The target is a phage tail protein from Clostridia, possibly a single domain of it.

Target sequence: MAVYFGTNKVLDNGVAGTSLVLGHADTHSANGTDPITPESIGAAPTQHTHTYAAVPTVQTVTIPVSGWTSYSFGCTQTVSVTGMRGTSLVIVTAHPDSYDPYMAARVRCTVQGWEALTFSSRRIPSEDLMVNVMILG

Starting binder: MSEEEKEQYFQQFQQQINQAFSQLERQMRESGSSDEPSDEEVDQFFRNMAKAAKKQNPDLRVLFFDHS

Predicted complex (target, then binder):
Amino acid sequence: MAVYFGTNKVLDNGVAGTSLVLGHADTHSANGTDPITPESIGAAPTQHTHTYAAVPTVQTVTIPVSGWTSYSFGCTQTVSVTGMRGTSLVIVTAHPDSYDPYMAARVRCTVQGWEALTFSSRRIPSEDLMVNVMILG
Amino acid sequence: MSEEEKEQYFQQFQQQINQAFSQLERQMRESGSSDEPSDEEVDQFFRNMAKAAKKQNPDLRVLFFDHS
């Protein structure tokens, strides 16, 4: 069954997961790995040659229970997220206090846009949720 | 961009999302599937939707840790 998102086809029943970057191998540790040991195979030089990595940002975002729009198959809600872009590299995790209701409603982030994230769920969560959003670049 | 233009963009984005979900609901109903999908089928739909959205914008990357 093919599924469209707006005028674009977003799902093809035959699309076996030609995955994006994450098809087979873990391309990088997610983050928080701390091997300071560069590989002898010429790992990237750590030099001050006028280039800086972007500083990650972390913010806590609330997904209010009142903001969900329901459909026969599930629910969705778009929330404002400062600094978000459709091209951002982002990590979204449930805040520890929201983990159980987040998982019980089967929430996930499905779309990112300009200053916004969209969350989708199987059912409306039992309470407001807090999520941590880390924008890596 | 003015605050009014930012608000208008957010509303348009939200409207596009809602329209896509309405279209998906219609397509699922018209496909003749069973009355309600299982939790796992909906999870798979959302996972595939997120992958497709990233594929349309190859510079997008979203990592989900809800179960992996």

All structures and binding effects here are model predictions, so experiments could show something different.

## Design 1: E25V/M28Y/F45Y/F46Y

Against the starting binder, our first reference, E25V/M28Y/F45Y/F46Y is computed to be strongly unfavorable. In the reference, E25 in helix 1 hydrogen-bonds to the target's S72 backbone and, like M28, touches target F73. In helix 2, F46 covers target R108, T110, S120 and S121, while F45 has no stable contact. Valine cannot make that hydrogen bond, but the variant has no reliable placement, so the cause remains open.

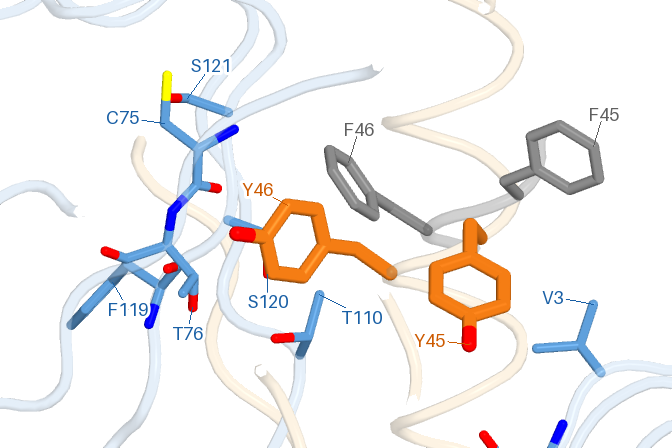
Binder F45Y/F46Y overlaid on the reference pose near target T110, S120 and S121, with old side chains gray, new ones orange and target residues blue. Throughout, dashed lines are the polar contacts of just the one model drawn; the description keeps to bonds found in a majority of the models.

## Design 2: M1Q

M1Q is computed to be favorable and becomes the reference. The terminal methionine rests against target W114, whereas glutamine has no lasting partner. The binder shifts, its K6 forming a salt bridge with target E115 and its Y9 reaching target G113, so the benefit may be indirect.

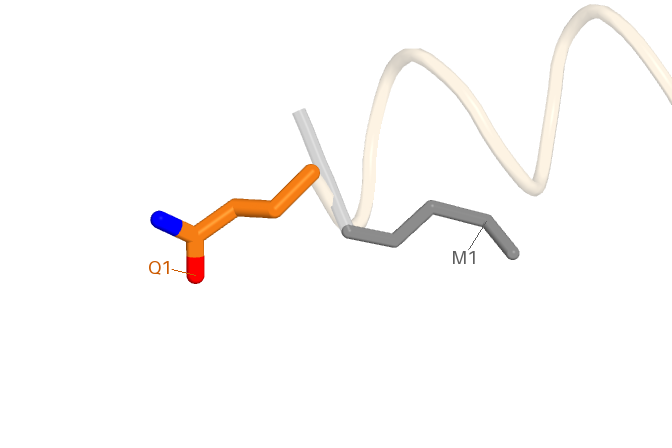
Binder M1Q, with the old binder overlaid on the new pose and no target residue near enough to draw.

## Design 3: F13L/S22N/E25P/Q27E

The computed effect of F13L/S22N/E25P/Q27E is very unfavorable. Binder F13 spans target T78, V111, Q112, G113 and A116, but leucine keeps only T78. Binder positions 25 and 27 lose their hydrogen bonds to the target backbone, and position 22 loses a marginal contact. Poorer packing and proline's distortion of helix 1 could both contribute.

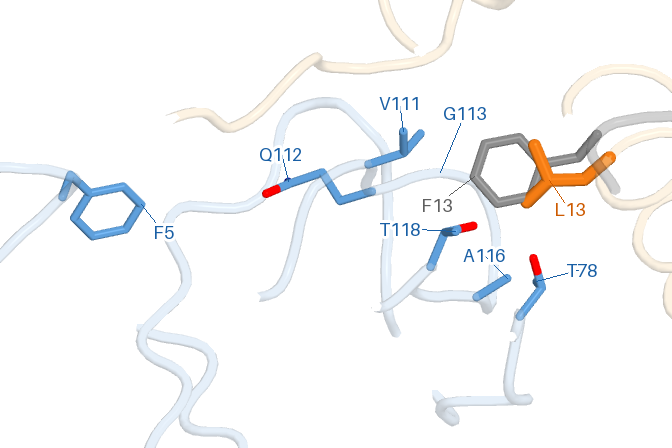
Binder F13L among target T78, V111, Q112, G113 and A116.

## Design 4: E25P/N48W/A52L/A53R

Together, E25P/N48W/A52L/A53R are computed to be highly unfavorable. In the reference, binder N48 and A52 hydrogen-bond to target V10 and N8, and binder A53 fits against target F5 and V111. Arginine probably suits that nonpolar spot poorly, and proline again removes the glutamate that bonds to target S72. No dependable pose is available to check either idea.

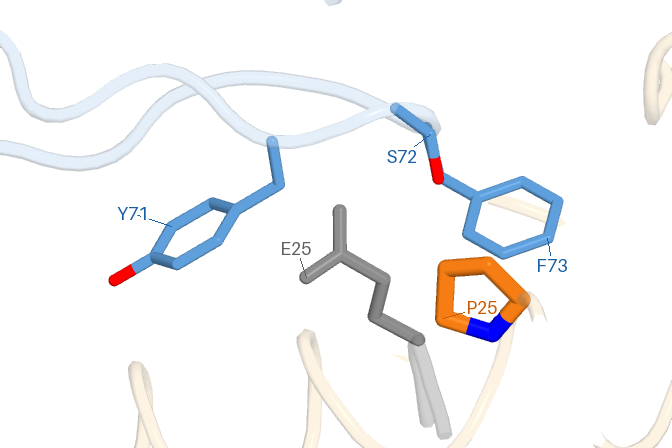
Binder E25P beside target Y71, S72 and F73.

## Design 5: Y9F/F21H

Y9F/F21H also computes as strongly unfavorable. Binder position 9 still touches target W114 but loses the hydrogen bond to its backbone. Binder F21 meets target Y71, F73 and T76, while histidine retains only Y71 in a shifted pose. Either mutation could be responsible.

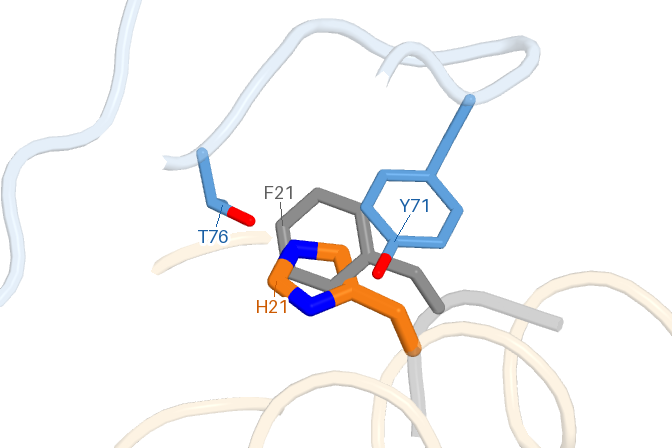
Binder F21H near target Y71 and T76, with the old binder overlaid on the new pose.

## Design 6: Y9F

On its own, Y9F is computed to be very unfavorable. It removes just the hydroxyl that bonds to the backbone of target W114, and the binder can no longer be placed with confidence. This particular reference seems to depend on that bond.

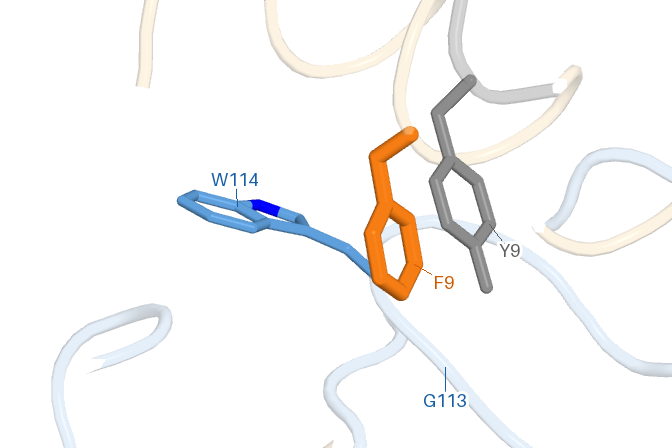
Binder Y9F beside target G113 and W114.

## Design 7: Q14H/P37S/D43N/A53V

For Q14H/P37S/D43N/A53V, the prediction is strongly unfavorable. In the reference, binder P37 lies against target F73, binder D43 pairs with target R106, and binder Q14 only grazes target T78. Loosening the loop, removing a charge or enlarging A53 might each hurt, but the pose is too uncertain to tell.

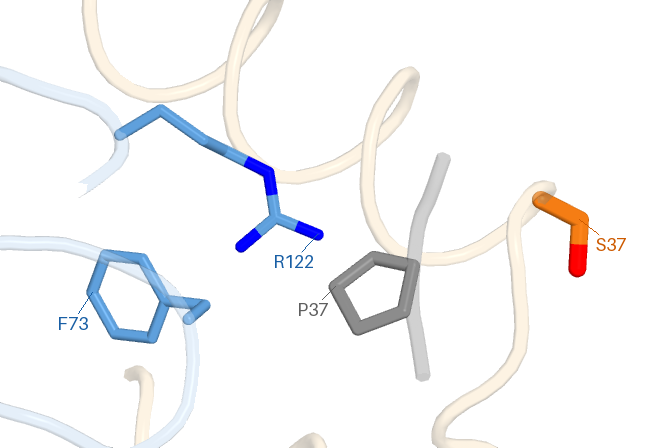
Binder P37S overlaid on the reference pose near target F73 and R122.

## Design 8: V42M/L63I

V42M/L63I is computed to be unfavorable by a wide margin. Methionine keeps valine's partners, target F73 and R122, and binder position 63 stays unengaged, so local contacts explain little. The pose shifts, gaining hydrogen bonds to target Y71 but breaking the polar links from binder K6 and Y9 to target E115 and W114.

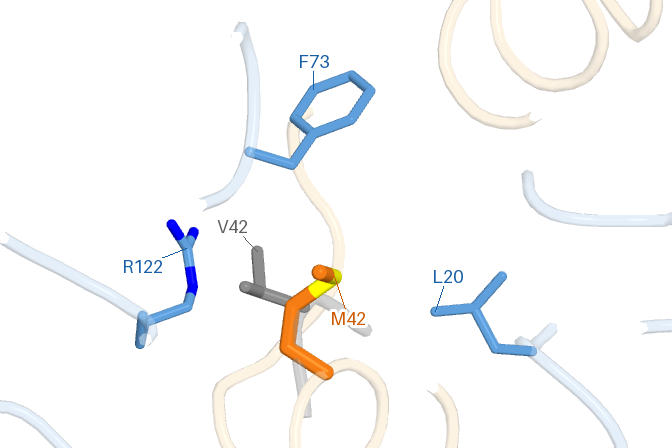
Binder V42M near target L20, F73 and R122.

## Design 9: F13M/N18Q/F21H/L63I

F13M/N18Q/F21H/L63I is computed to be favorable, and all four mutations enter the reference. Flexible M13 keeps the contacts of phenylalanine, Q18 hydrogen-bonds to target T69, and H21 bonds to the backbone of target F73. Binder I63 now lies along the target strand from C109 to Q112, pairing backbone to backbone with T110.

No mutation can take sole credit. F21H and L63I both appear in earlier unfavorable designs, which suggests that their value depends on the accompanying residues and pose.

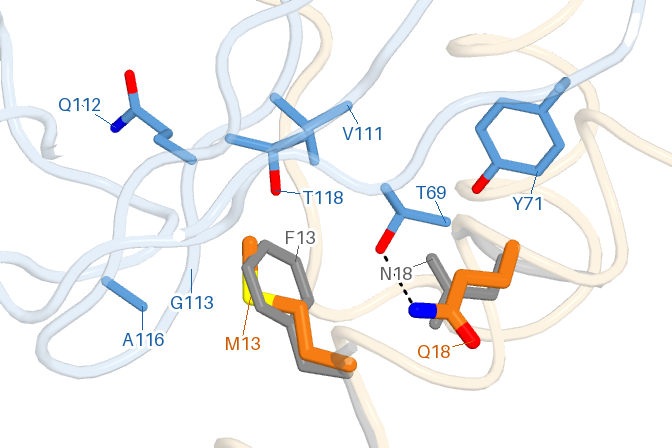
Binder F13M/N18Q with target T69, Y71, V111 and A116.

## Design 10: H21S/F45W

H21S/F45W computes as roughly neutral, and the reference stays. Serine keeps contact with target Y71 but loses the backbone bond to target F73, whose contact with binder position 45 persists. Binder L24 and F46 also reach F73, perhaps offsetting the hydrogen bonds lost at binder positions 18, 21 and 25.

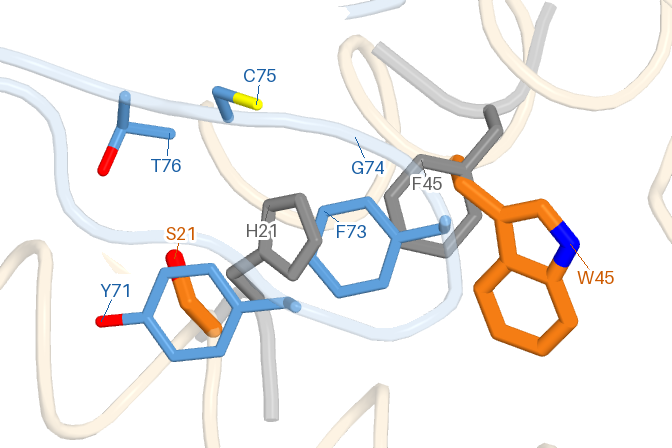
Binder H21S/F45W around target Y71, F73 and G74.

## Design 11: Y9F/M13R/Q16A/I17V

The computed outcome of Y9F/M13R/Q16A/I17V is highly unfavorable. Arginine keeps only target G113 from methionine's broad footprint, valine falls short of target V111, and F9 lacks the bond to target W114. Binder position 16 is unengaged either way. A charge and a shorter side chain plausibly cover this largely nonpolar patch less well.

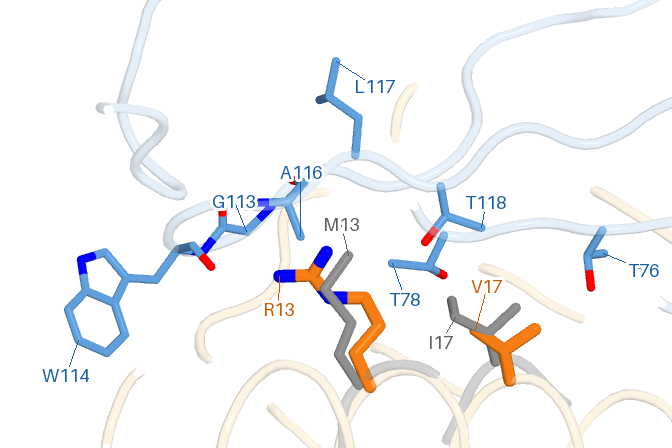
Binder M13R/I17V near target T76, T78, G113 and T118.

## Design 12: S68Q

S68Q leaves predicted binding about unchanged and is not kept. The binder's last residue goes from no stable contact to brushing target R108, apparently too little to matter.

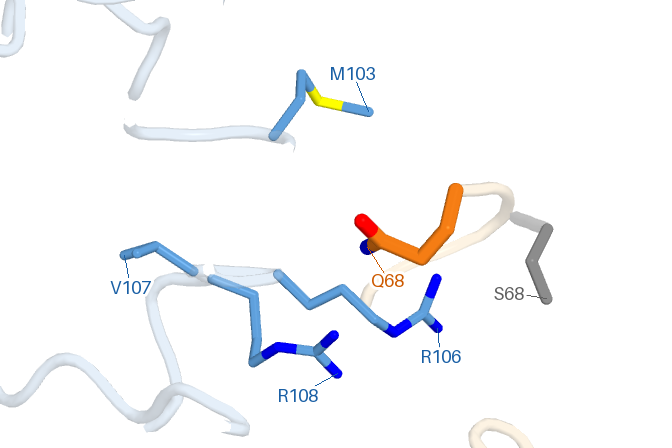
Binder S68Q near target M103, R106 and R108.

## Design 13: R29F/V42M

R29F/V42M is computed to be favorable, giving a new reference. Binder position 29 gives up a hydrogen bond to target S72, while M42 retains target F73 and R122. Nearby, the backbone of binder S38 gains a hydrogen bond to R122. A better-seated loop may explain the gain, although neither mutation is isolated.

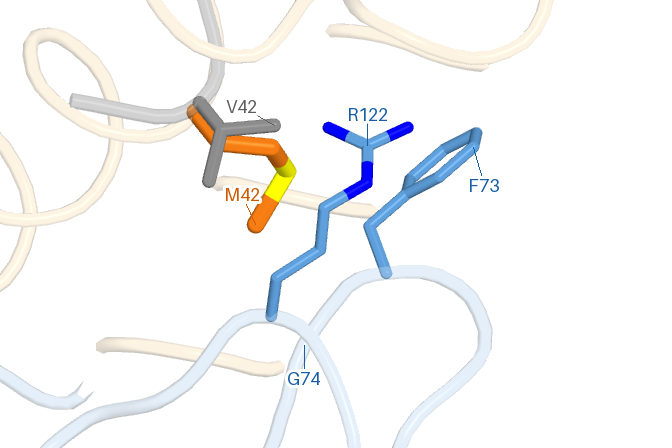
Binder V42M beside target F73, G74 and R122.

## Design 14: D43M/D59Y

With D43M/D59Y, the computed change is unfavorable. Binder D43 forms salt bridges with target R106 and R108, whereas methionine merely touches R108. Binder position 59 remains peripheral. Lost charge pairing is a likely cause, though binder Y9 also loses its bond to target W114.

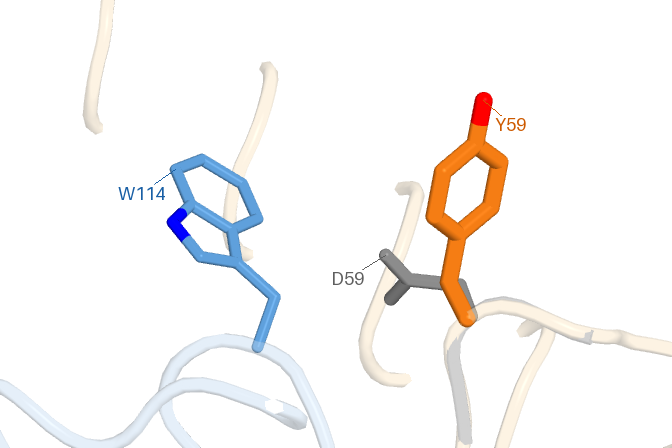
Binder D59Y near target W114.

## Design 15: F29R/S33M

F29R/S33M is computed to make little difference and is not carried forward. The restored arginine skims target S72 and M33 reaches target F73, while binder E36 loses its salt bridge to target R122. Binder F29 therefore looks dispensable, unless M33 compensates for it.

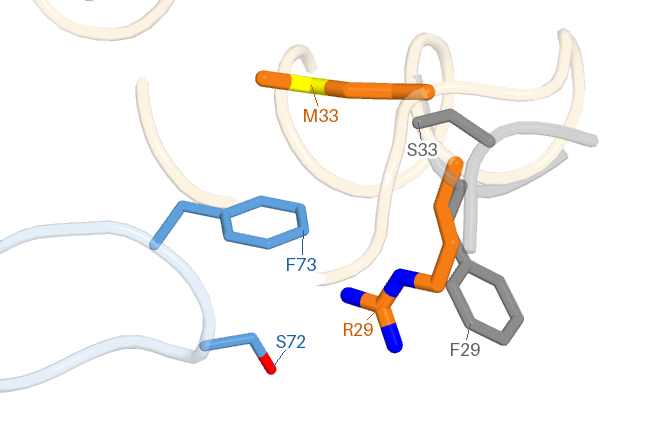
Binder F29R/S33M beside target S72 and F73.

## Design 16: Q14S/I17W

Q14S/I17W is computed to be strongly unfavorable. Serine gives up only a faint contact with target T78. Tryptophan keeps target V111 and T118 but loses T76, and neighboring binder M13 separates from target V111 and Q112. The large ring may crowd the patch these two side chains share.

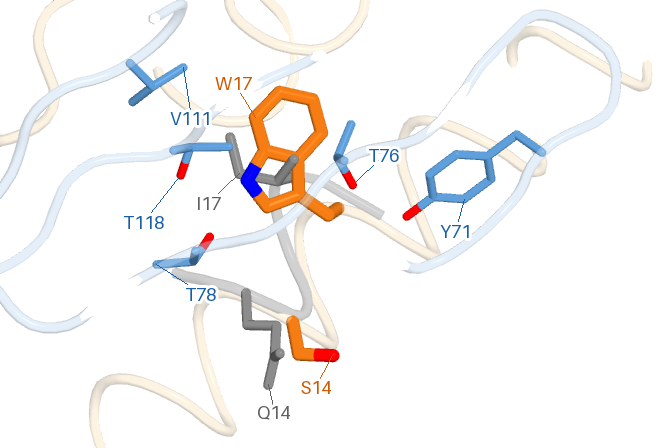
Binder Q14S/I17W with target T76, T78, V111 and T118.

## Design 17: Y9F/S68Q

For Y9F/S68Q, the computed effect is about neutral, so the reference stands. Binder F9 loses the hydrogen bond but stays against target G113 and W114, and binder Q68 contacts target R106 and R108. Compared with design 6, the remodeled interface may rely less on the hydroxyl, or Q68 may make up for it.

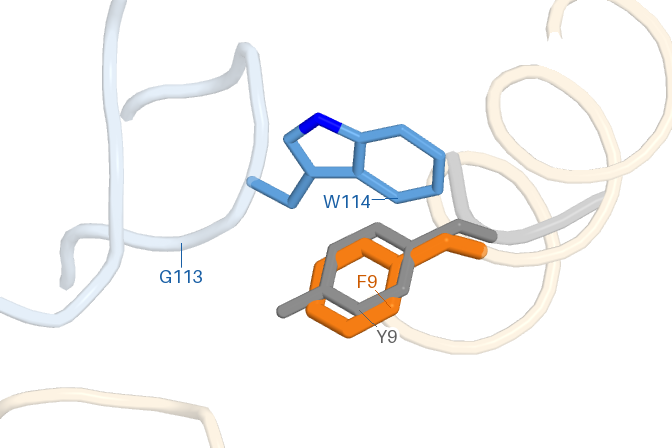
Binder Y9F next to target G113 and W114.

## What the target wants

The best design overall is design 13, which carries M1Q/F13M/N18Q/F21H/R29F/V42M/L63I and is computed to be far more favorable than the start, with a confidently predicted interface.

Final binder: QSEEEKEQYFQQMQQQIQQAHSQLERQMFESGSSDEPSDEEMDQFFRNMAKAAKKQNPDLRVIFFDHS

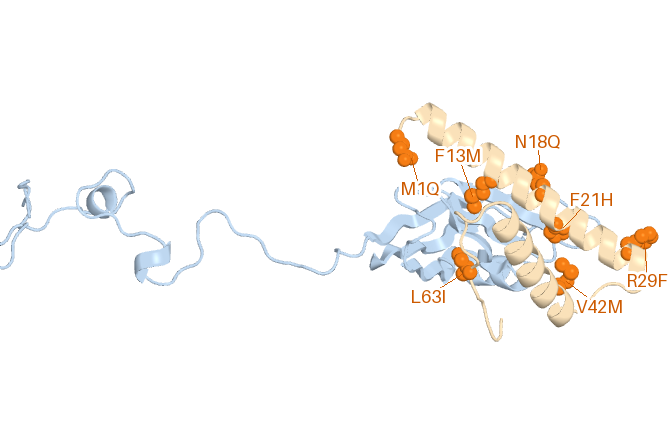
The whole final complex, with the target pale blue, the binder pale orange and side chains that differ from the start as orange spheres.

Along helix 1, the predictions favor a well-fitted nonpolar face: an aromatic residue at position 9 against target W114, F10 against target T78 to S80, and methionine or phenylalanine at 13 with isoleucine at 17 over target V111. Tyrosine is the safer choice at 9. Polar side chains flank this face, with K6 pairing with target E115, Q18 bonding to target T69, and H21 and E25 bonding to the target's S72–F73 backbone. Position 21 also tolerates serine, at least alongside F45W.

In the connecting loop and helix 2, the favored design sets acidic E36, D39 and D43 against the target's basic R106, R108 and R122. Binder P37 and M42 cover target F73, and binder F46 lies across target R108, S120 and S121. In the tail, R61 and nonpolar I63 pair their backbones with target Q112 and T110.

The predictions disfavor designs with proline at binder position 25, leucine or arginine at 13, tryptophan or valine at 17, or no acid at 43. Each of these warnings comes from combined mutations, and the same mutation can fare differently in another background, so each is best judged together with its partners.